An isoleucine on a strand near the target's N-terminus sits at the heart of this site, flanked by glutamates and a neighbouring helix. The target is a RelE family toxin from a type II toxin-antitoxin system of Sphingobacteriaceae, and the binder is a 113-residue nanobody. Every structure and change in binding here comes from a prediction model's assessment of the interface, and none is measured.

Target: MNFEIEISEAFRKAAKSLAKKHPSFKKDLTEFLEILAEKPTSGTPLGGGLYKVRMSISSKGKGKSGGARVIICVIFKHGKILLADIYDKSDFDTVDEKRIIKNLRSEGFDI

Starting nanobody: EVQLVESGGGVVQPGGSLRLSCVASRIPLSSNNNAWYRQTPGNQRDWLATIYRIDIENYADSVKGRFTVSRDNAKNTVYLQMNSLRPEDTALYYCRDNKYDYWGQGTLVTVSS

In silico complex, binder last:
Amino acid sequence: MNFEIEISEAFRKAAKSLAKKHPSFKKDLTEFLEILAEKPTSGTPLGGGLYKVRMSISSKGKGKSGGARVIICVIFKHGKILLADIYDKSDFDTVDEKRIIKNLRSEGFDI
Amino acid sequence: EVQLVESGGGVVQPGGSLRLSCVASRIPLSSNNNAWYRQTPGNQRDWLATIYRIDIENYADSVKGRFTVSRDNAKNTVYLQMNSLRPEDTALYYCRDNKYDYWGQGTLVTVSS
Repeated sequence: MNFEIEISEAFRKAAKSLAKKHPSFKKDLTEFLEILAEKPTSGTPLGGGLYKVRMSISSKGKGKSGGARVIICVIFKHGKILLADIYDKSDFDTVDEKRIIKNLRSEGFDI
Repeated sequence: EVQLVESGGGVVQPGGSLRLSCVASRIPLSSNNNAWYRQTPGNQRDWLATIYRIDIENYADSVKGRFTVSRDNAKNTVYLQMNSLRPEDTALYYCRDNKYDYWGQGTLVTVSS
């Protein structure tokens, strides 16, 4: 089953910043989205329908801190996955899921 | 009125190539995800390719390596380059704007000897 991926403005801005920092980022994100569209991964649930999913950043090299974390909102009812946020794991320890949900609502998403 | 108009279909021999175009009016295609589908008689529309608003592409396994989706923002046009065409690629091809769920009327591709 192929899921339709929607991209929030918050995700777009964060992804643009990471793409400037990491040369492999666009290729890594492409591979991640291909997998996600075919088989949504079971990530770590955060509450409110949000999940945290790991993504590699190949240009960081082996032995570096993990790659990125992608925050998704899984809307199985309509076969859709919303990309809510992305960050480099080395930059952030915690996720404020209430803030993420509030921002998505301000963009007009019904969640 | 928003319209999506596909063109570029035709008759081609196996192994040939075609480039399909989808021109939009009154919406900027670059702000949305855009996708190509195809349909054979009596079947549902099959997803082929998506170009995301972040300019990343995704393809169905059946066309990966043979088809390429691209976008020209200045012309408000999405393309599907189809190479190494096979008889099973014969179908009506549609473009779609995912945000507003608009569809074109389709362009016919026939791959036949």

Numbering runs sequentially along each chain, without an antibody scheme. At the outset, the binder's CDR2 residues Y52, R53 and I54 gather on that isoleucine, target I7, while I56 lies against the helix at target K26, L29 and T30. N33 in CDR1 hydrogen-bonds to the backbone of target I5, and R96 and N98 in CDR3 engage target E4. Each round mutates the incumbent, the best binder so far.

In round 1, the binder is altered by I54V and N58R, and its predicted grip tightens. V54 keeps isoleucine's contacts with target I7, R12 and L29 and adds F11. Where N58 only grazed target E34, the longer, positive R58 forms a salt bridge to it, taking over from framework K64. It also rests on target L33 and hydrogen-bonds to N2. Either mutation may contribute, and both carry forward.

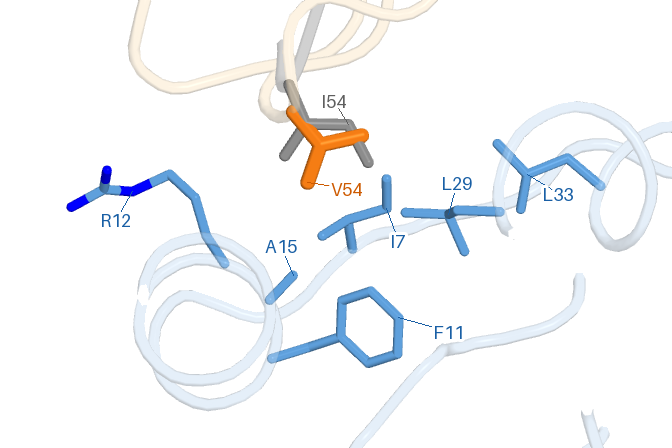
I54V near target I7, F11, R12 and L29, with the old side chain gray, the new one orange and target residues blue. Throughout, dashed lines are the polar contacts of just the one model drawn; the description keeps to bonds found in a majority of the models.

On the matter of V54L and R58T, in round 2, predicted binding suffers. L54 trades target L29 for A15. The short, neutral T58 still touches target E34 but gives up the salt bridge and the contacts with L33 and N2. Binder K64 pairs with E34 again, apparently without making up the loss.

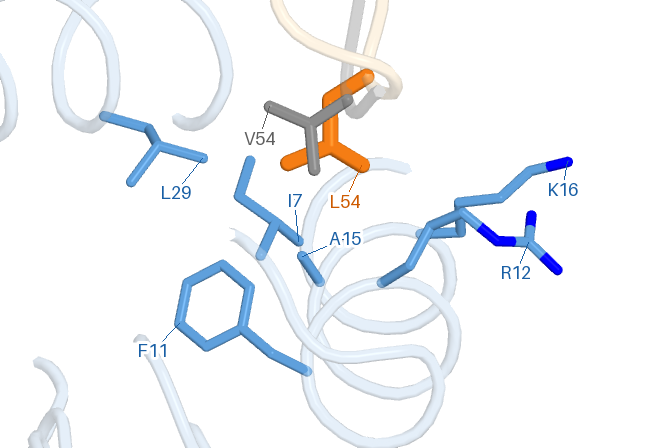
V54L among target I7, F11, R12, A15 and L29.

Grafting R53P and D55N onto the incumbent in round 3 loosens its modelled grip. Proline stays against target I7 and R12, but cannot supply arginine's salt bridge to E9 or its hydrogen bond to the I7 backbone. N55 preserves the bond from its own backbone to target K26, so proline is the likelier culprit.

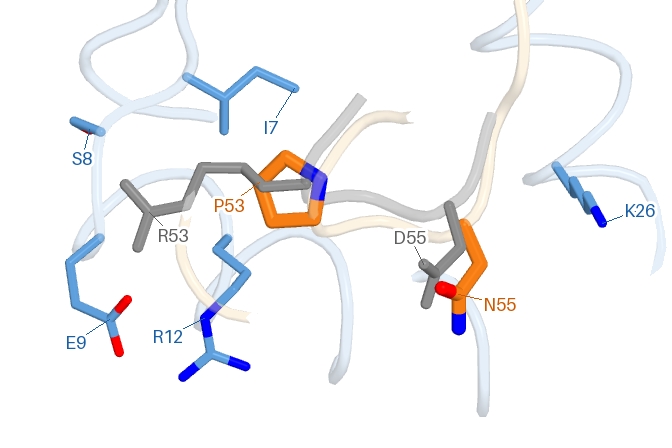
R53P and D55N with target I7, E9, R12 and K26.

Binding after round 4's V54L and K99R is predicted to be stronger. L54 holds target F11 and R12 while letting go of I7 and L29. K99 scarcely reached the target, whereas R99 lies against its E6 and F109, hydrogen-bonds to the E107 backbone, and bonds through its own backbone to E6 and K80. These additions suggest that R99 drives the gain, and leucine's presence here casts suspicion on R58T in round 2. Both mutations join the incumbent.

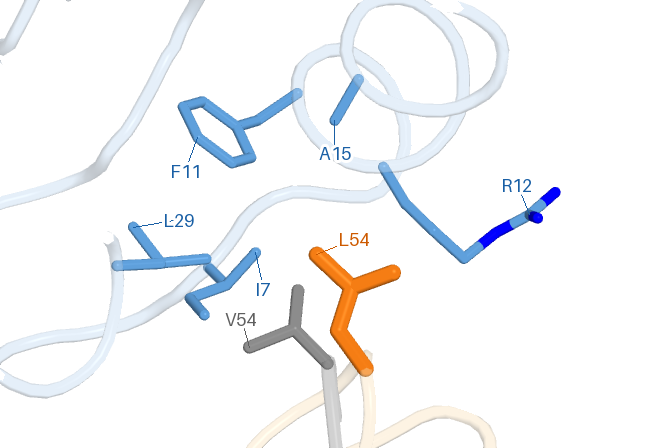
V54L beside target I7, F11, R12 and L29.

Round 5 alters the binder by L54H, I56F and R96H, greatly loosening its predicted grip. The model finds no reliable pose, so the new contacts are unknown. Histidine may be too polar to replace leucine against target F11, and too short and weakly charged to replace arginine at E4. Phenylalanine could also crowd the helix.

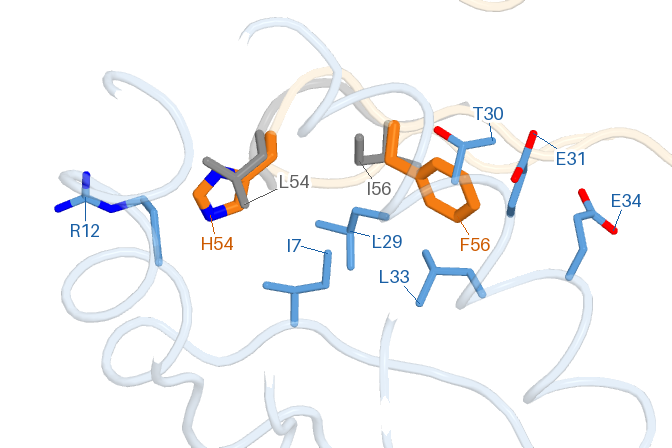
I56F and L54H laid onto the incumbent's pose, near target I7, R12, L29, T30 and L33.

With N33G, Y52E and I56W in round 6, predicted binding suffers badly, and the binder cannot be placed with confidence. Glutamate puts a charge where tyrosine covered the hydrophobic target residues I5, I7 and L33. Glycine removes the side chain that bonded to the I5 backbone, and tryptophan adds bulk against the helix. Any of these could be responsible.

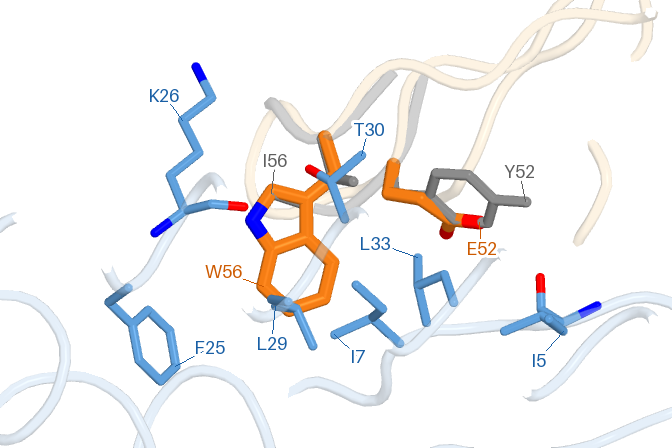
I56W and Y52E laid onto the incumbent's pose, by target I5, I7, L29 and L33.

Grafting on Y52F, I56T and R99Y in round 7 sharply weakens the computed grip, leaving no dependable pose. Position 52 loses only a hydroxyl, but threonine offers the target helix less hydrophobic surface, and tyrosine removes a positive charge near target E6 and E107. Their effects cannot be separated.

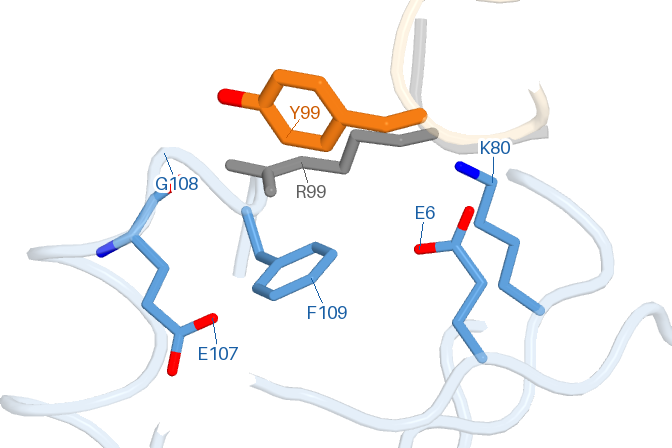
R99Y laid onto the incumbent's pose, near target E6, K80, E107 and F109.

Binding after E57T and R58K, in round 8, is predicted to be much weaker. Position 57 only brushes target T30 before and after. K58 keeps the positive charge, yet loses the E34 salt bridge and the L33 contact, and merely skims target E34 and A37. Charge alone seems insufficient, with arginine's reach and broad guanidinium group probably mattering too.

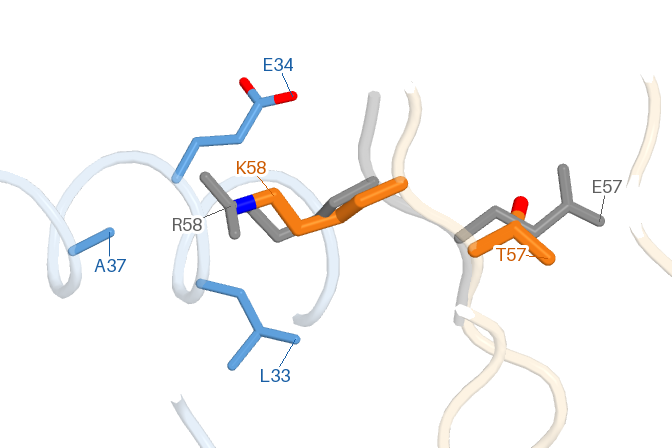
R58K and E57T alongside target L33, E34 and A37.

Round 9 alters the binder by N32S and N98Q, leaving its predicted grip about as it was. Neither residue at 32 makes lasting contact. N98 bonded through its backbone to target K80, while Q98 sits loosely near target E4, I5 and K80. The incumbent stays.

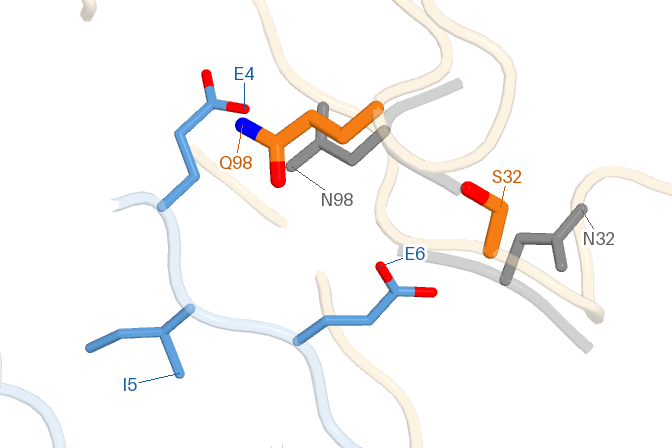
N98Q and N32S near target E4, I5 and E6.

As for I56W, R58H and R99N in round 10, predicted binding suffers heavily and no credible pose emerges. Both arginines give way to shorter, largely neutral residues, which would be expected to weaken the hold on target E34 and around E107. Tryptophan may again be too large for the helix surface.

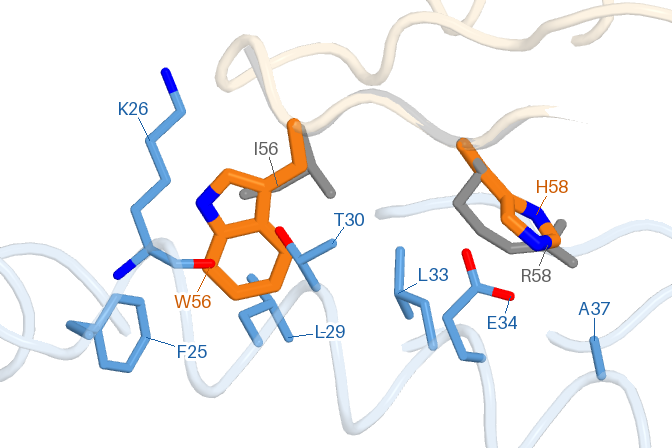
I56W and R58H laid onto the incumbent's pose, against target K26, L29, T30, L33 and E34.

Grafting N33D and R96N onto the incumbent in round 11 loosens its predicted grip. D33 loses the bond to the target's I5 backbone and the contact with E6, barely reaching I7. N96 drops the salt bridge to target E4. Both mutations make the binder more negative opposite an acidic strand, and a new bond from Y52 to the I5 backbone seems not to compensate.

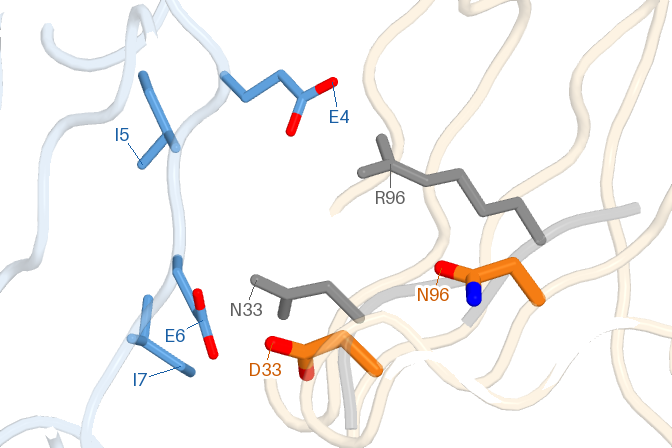
N33D and R96N facing target E4, I5, E6 and I7.

Binding after round 12's N33S, R53V and R96E is computed to be weaker. S33 hardly meets target I5, V53 keeps I7 and R12 but loses the E9 salt bridge, and E96 sets a like charge beside target E4. The pose shifts, with L54 leaving target F11 and R12 for K16, A19 and F25. The lost salt bridges may have helped fix the binder's position.

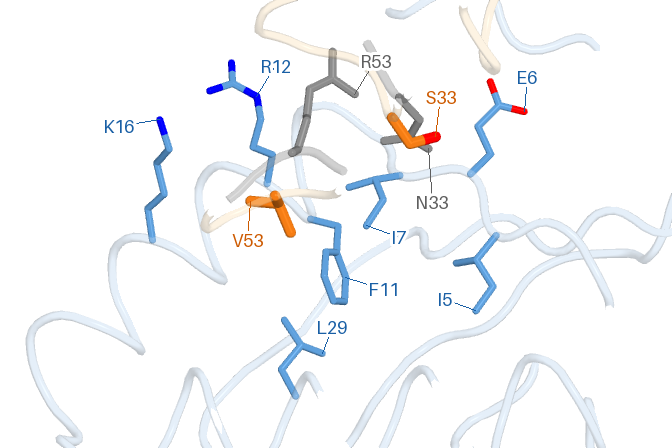
R53V and N33S near target I5, E6, I7 and R12.

In round 13, the binder is altered by Y52H, R53K and N98Y, and its modelled grip loosens severely. No trustworthy pose is available to explain it. Histidine would be a more polar cover for target I5, I7 and L33, lysine may not reproduce arginine's bonds to I7 and E9, and tyrosine could crowd the strand near K80.

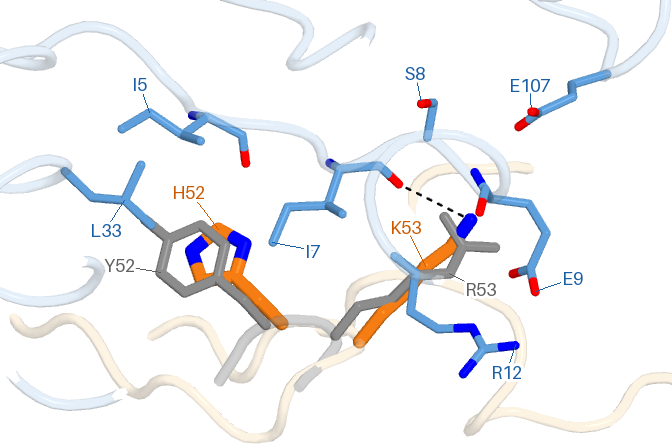
R53K and Y52H with target I5, I7, E9, R12 and L33.

On the matter of L54Q and I56F, in round 14, predicted binding suffers greatly, again without a reliable pose. As in round 5, a polar residue replaces the leucine on target F11, and a ring replaces the isoleucine on the helix. R96 is intact this time, so these CDR2 changes suffice for the loss, though their shares are unknown.

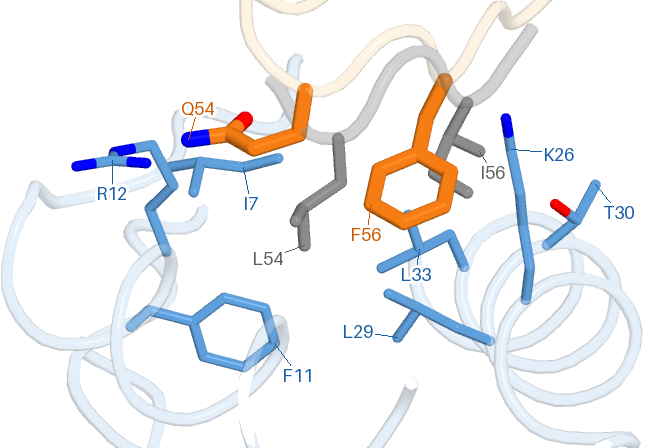
I56F and L54Q near target F11, R12, K26, L29, T30 and L33.

Grafting on N32S, N33A and N98Q in round 15 improves the predicted grip. A33 exchanges asparagine's bond to target I5 for one from its own backbone to E6, which S32 just touches. Q98 now bonds to the I5 backbone, rests on E4 and retains the backbone bond to K80. Binder D101 gains a salt bridge to target K80, although R53 loses its bond to I7.

Only N33A separates this variant from round 9, so alanine makes the difference in this background, perhaps by leaving glutamine room to reach the strand. All three mutations carry forward.

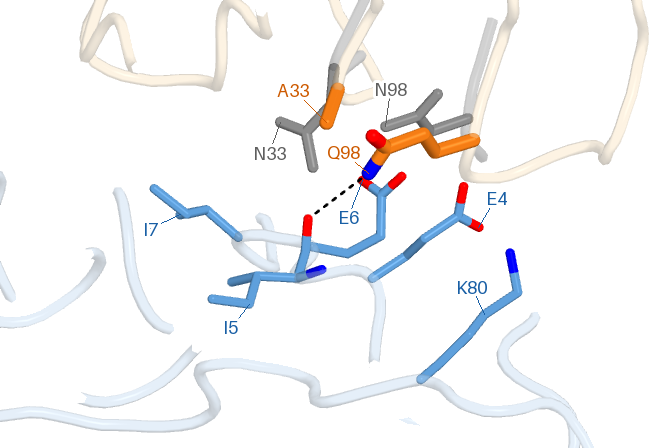
N98Q and N33A along target E4, I5, E6, I7 and K80.

Binding after A33N, R53I and I56L, in round 16, is predicted to be far weaker. The restored asparagine loses alanine's backbone bond to target E6, and I53 cannot pair with E9. L56 keeps target K26 and L29 but loses T30 and L33, suggesting that side-chain shape matters here. Backbone bonds from Q98 to target K80 and from R99 to E6 also disappear.

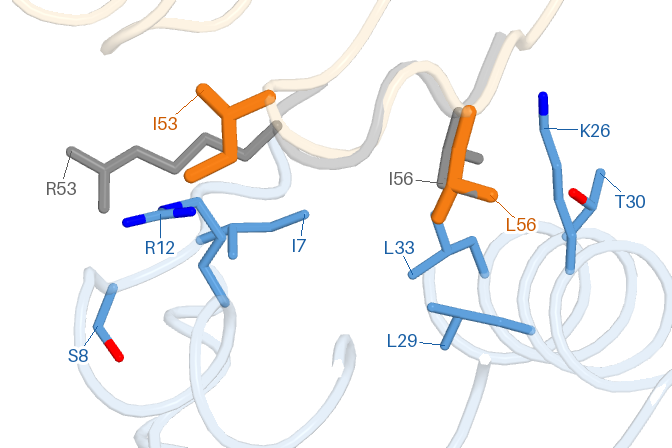
I56L and R53I near target I7, R12, K26, L29, T30 and L33.

Round 17 alters the binder by R58Y and Q98R, and its predicted grip is much loosened, with no convincing pose. Tyrosine cannot form the salt bridge to target E34. Arginine at 98 might suit target E4, but it could also repel K80 or disrupt glutamine's fit against I5.

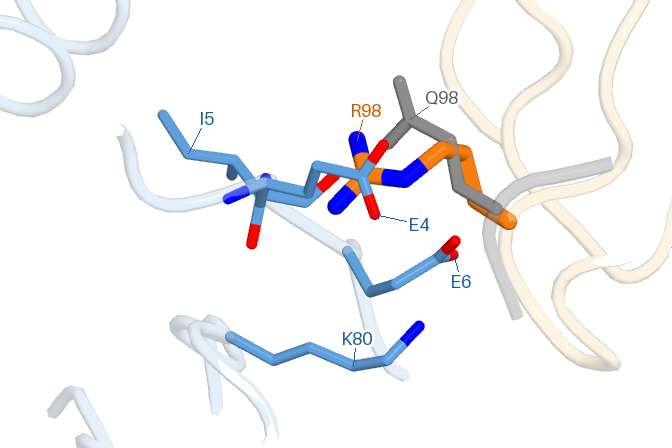
Q98R laid onto the incumbent's pose, beside target E4, I5, E6 and K80.

The round 15 design is the overall best, with a confidently modelled interface and predicted binding far better than at the start. It carries N32S, N33A, I54L, N58R, N98Q and K99R.

Final nanobody: EVQLVESGGGVVQPGGSLRLSCVASRIPLSSSANAWYRQTPGNQRDWLATIYRLDIERYADSVKGRFTVSRDNAKNTVYLQMNSLRPEDTALYYCRDQRYDYWGQGTLVTVSS

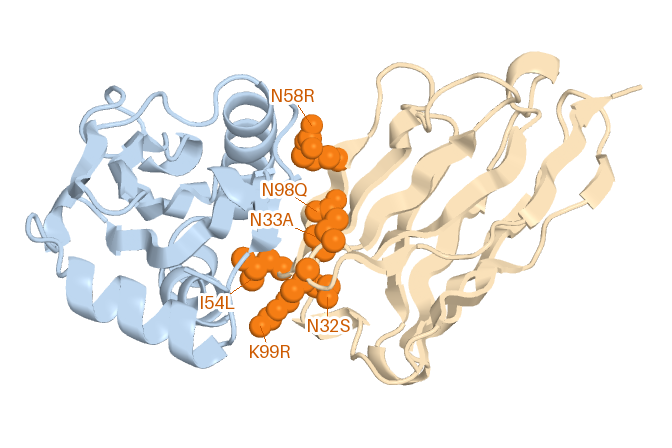
The whole final complex, with the target pale blue, the binder pale orange and side chains that differ from the start as orange spheres.

The predictions favor a hydrophobic CDR2 core: Y52 over target I5, I7 and L33, leucine or valine at 54 against F11 and R12, and I56 on the helix around L29 and T30. Around it they favor arginines, with R53 at target E9, R58 at E34, R96 at E4 and R99 at E107 and F109. Along the target's strand, they prefer a small alanine at 33 together with Q98, which hydrogen-bonds to the I5 backbone.

They argue against polar residues at 52 and 54, replacing I56, shortening the arginines even to lysine, and placing acids at 33 or 96. Because these mutations came in combinations, most single-position preferences remain inferences.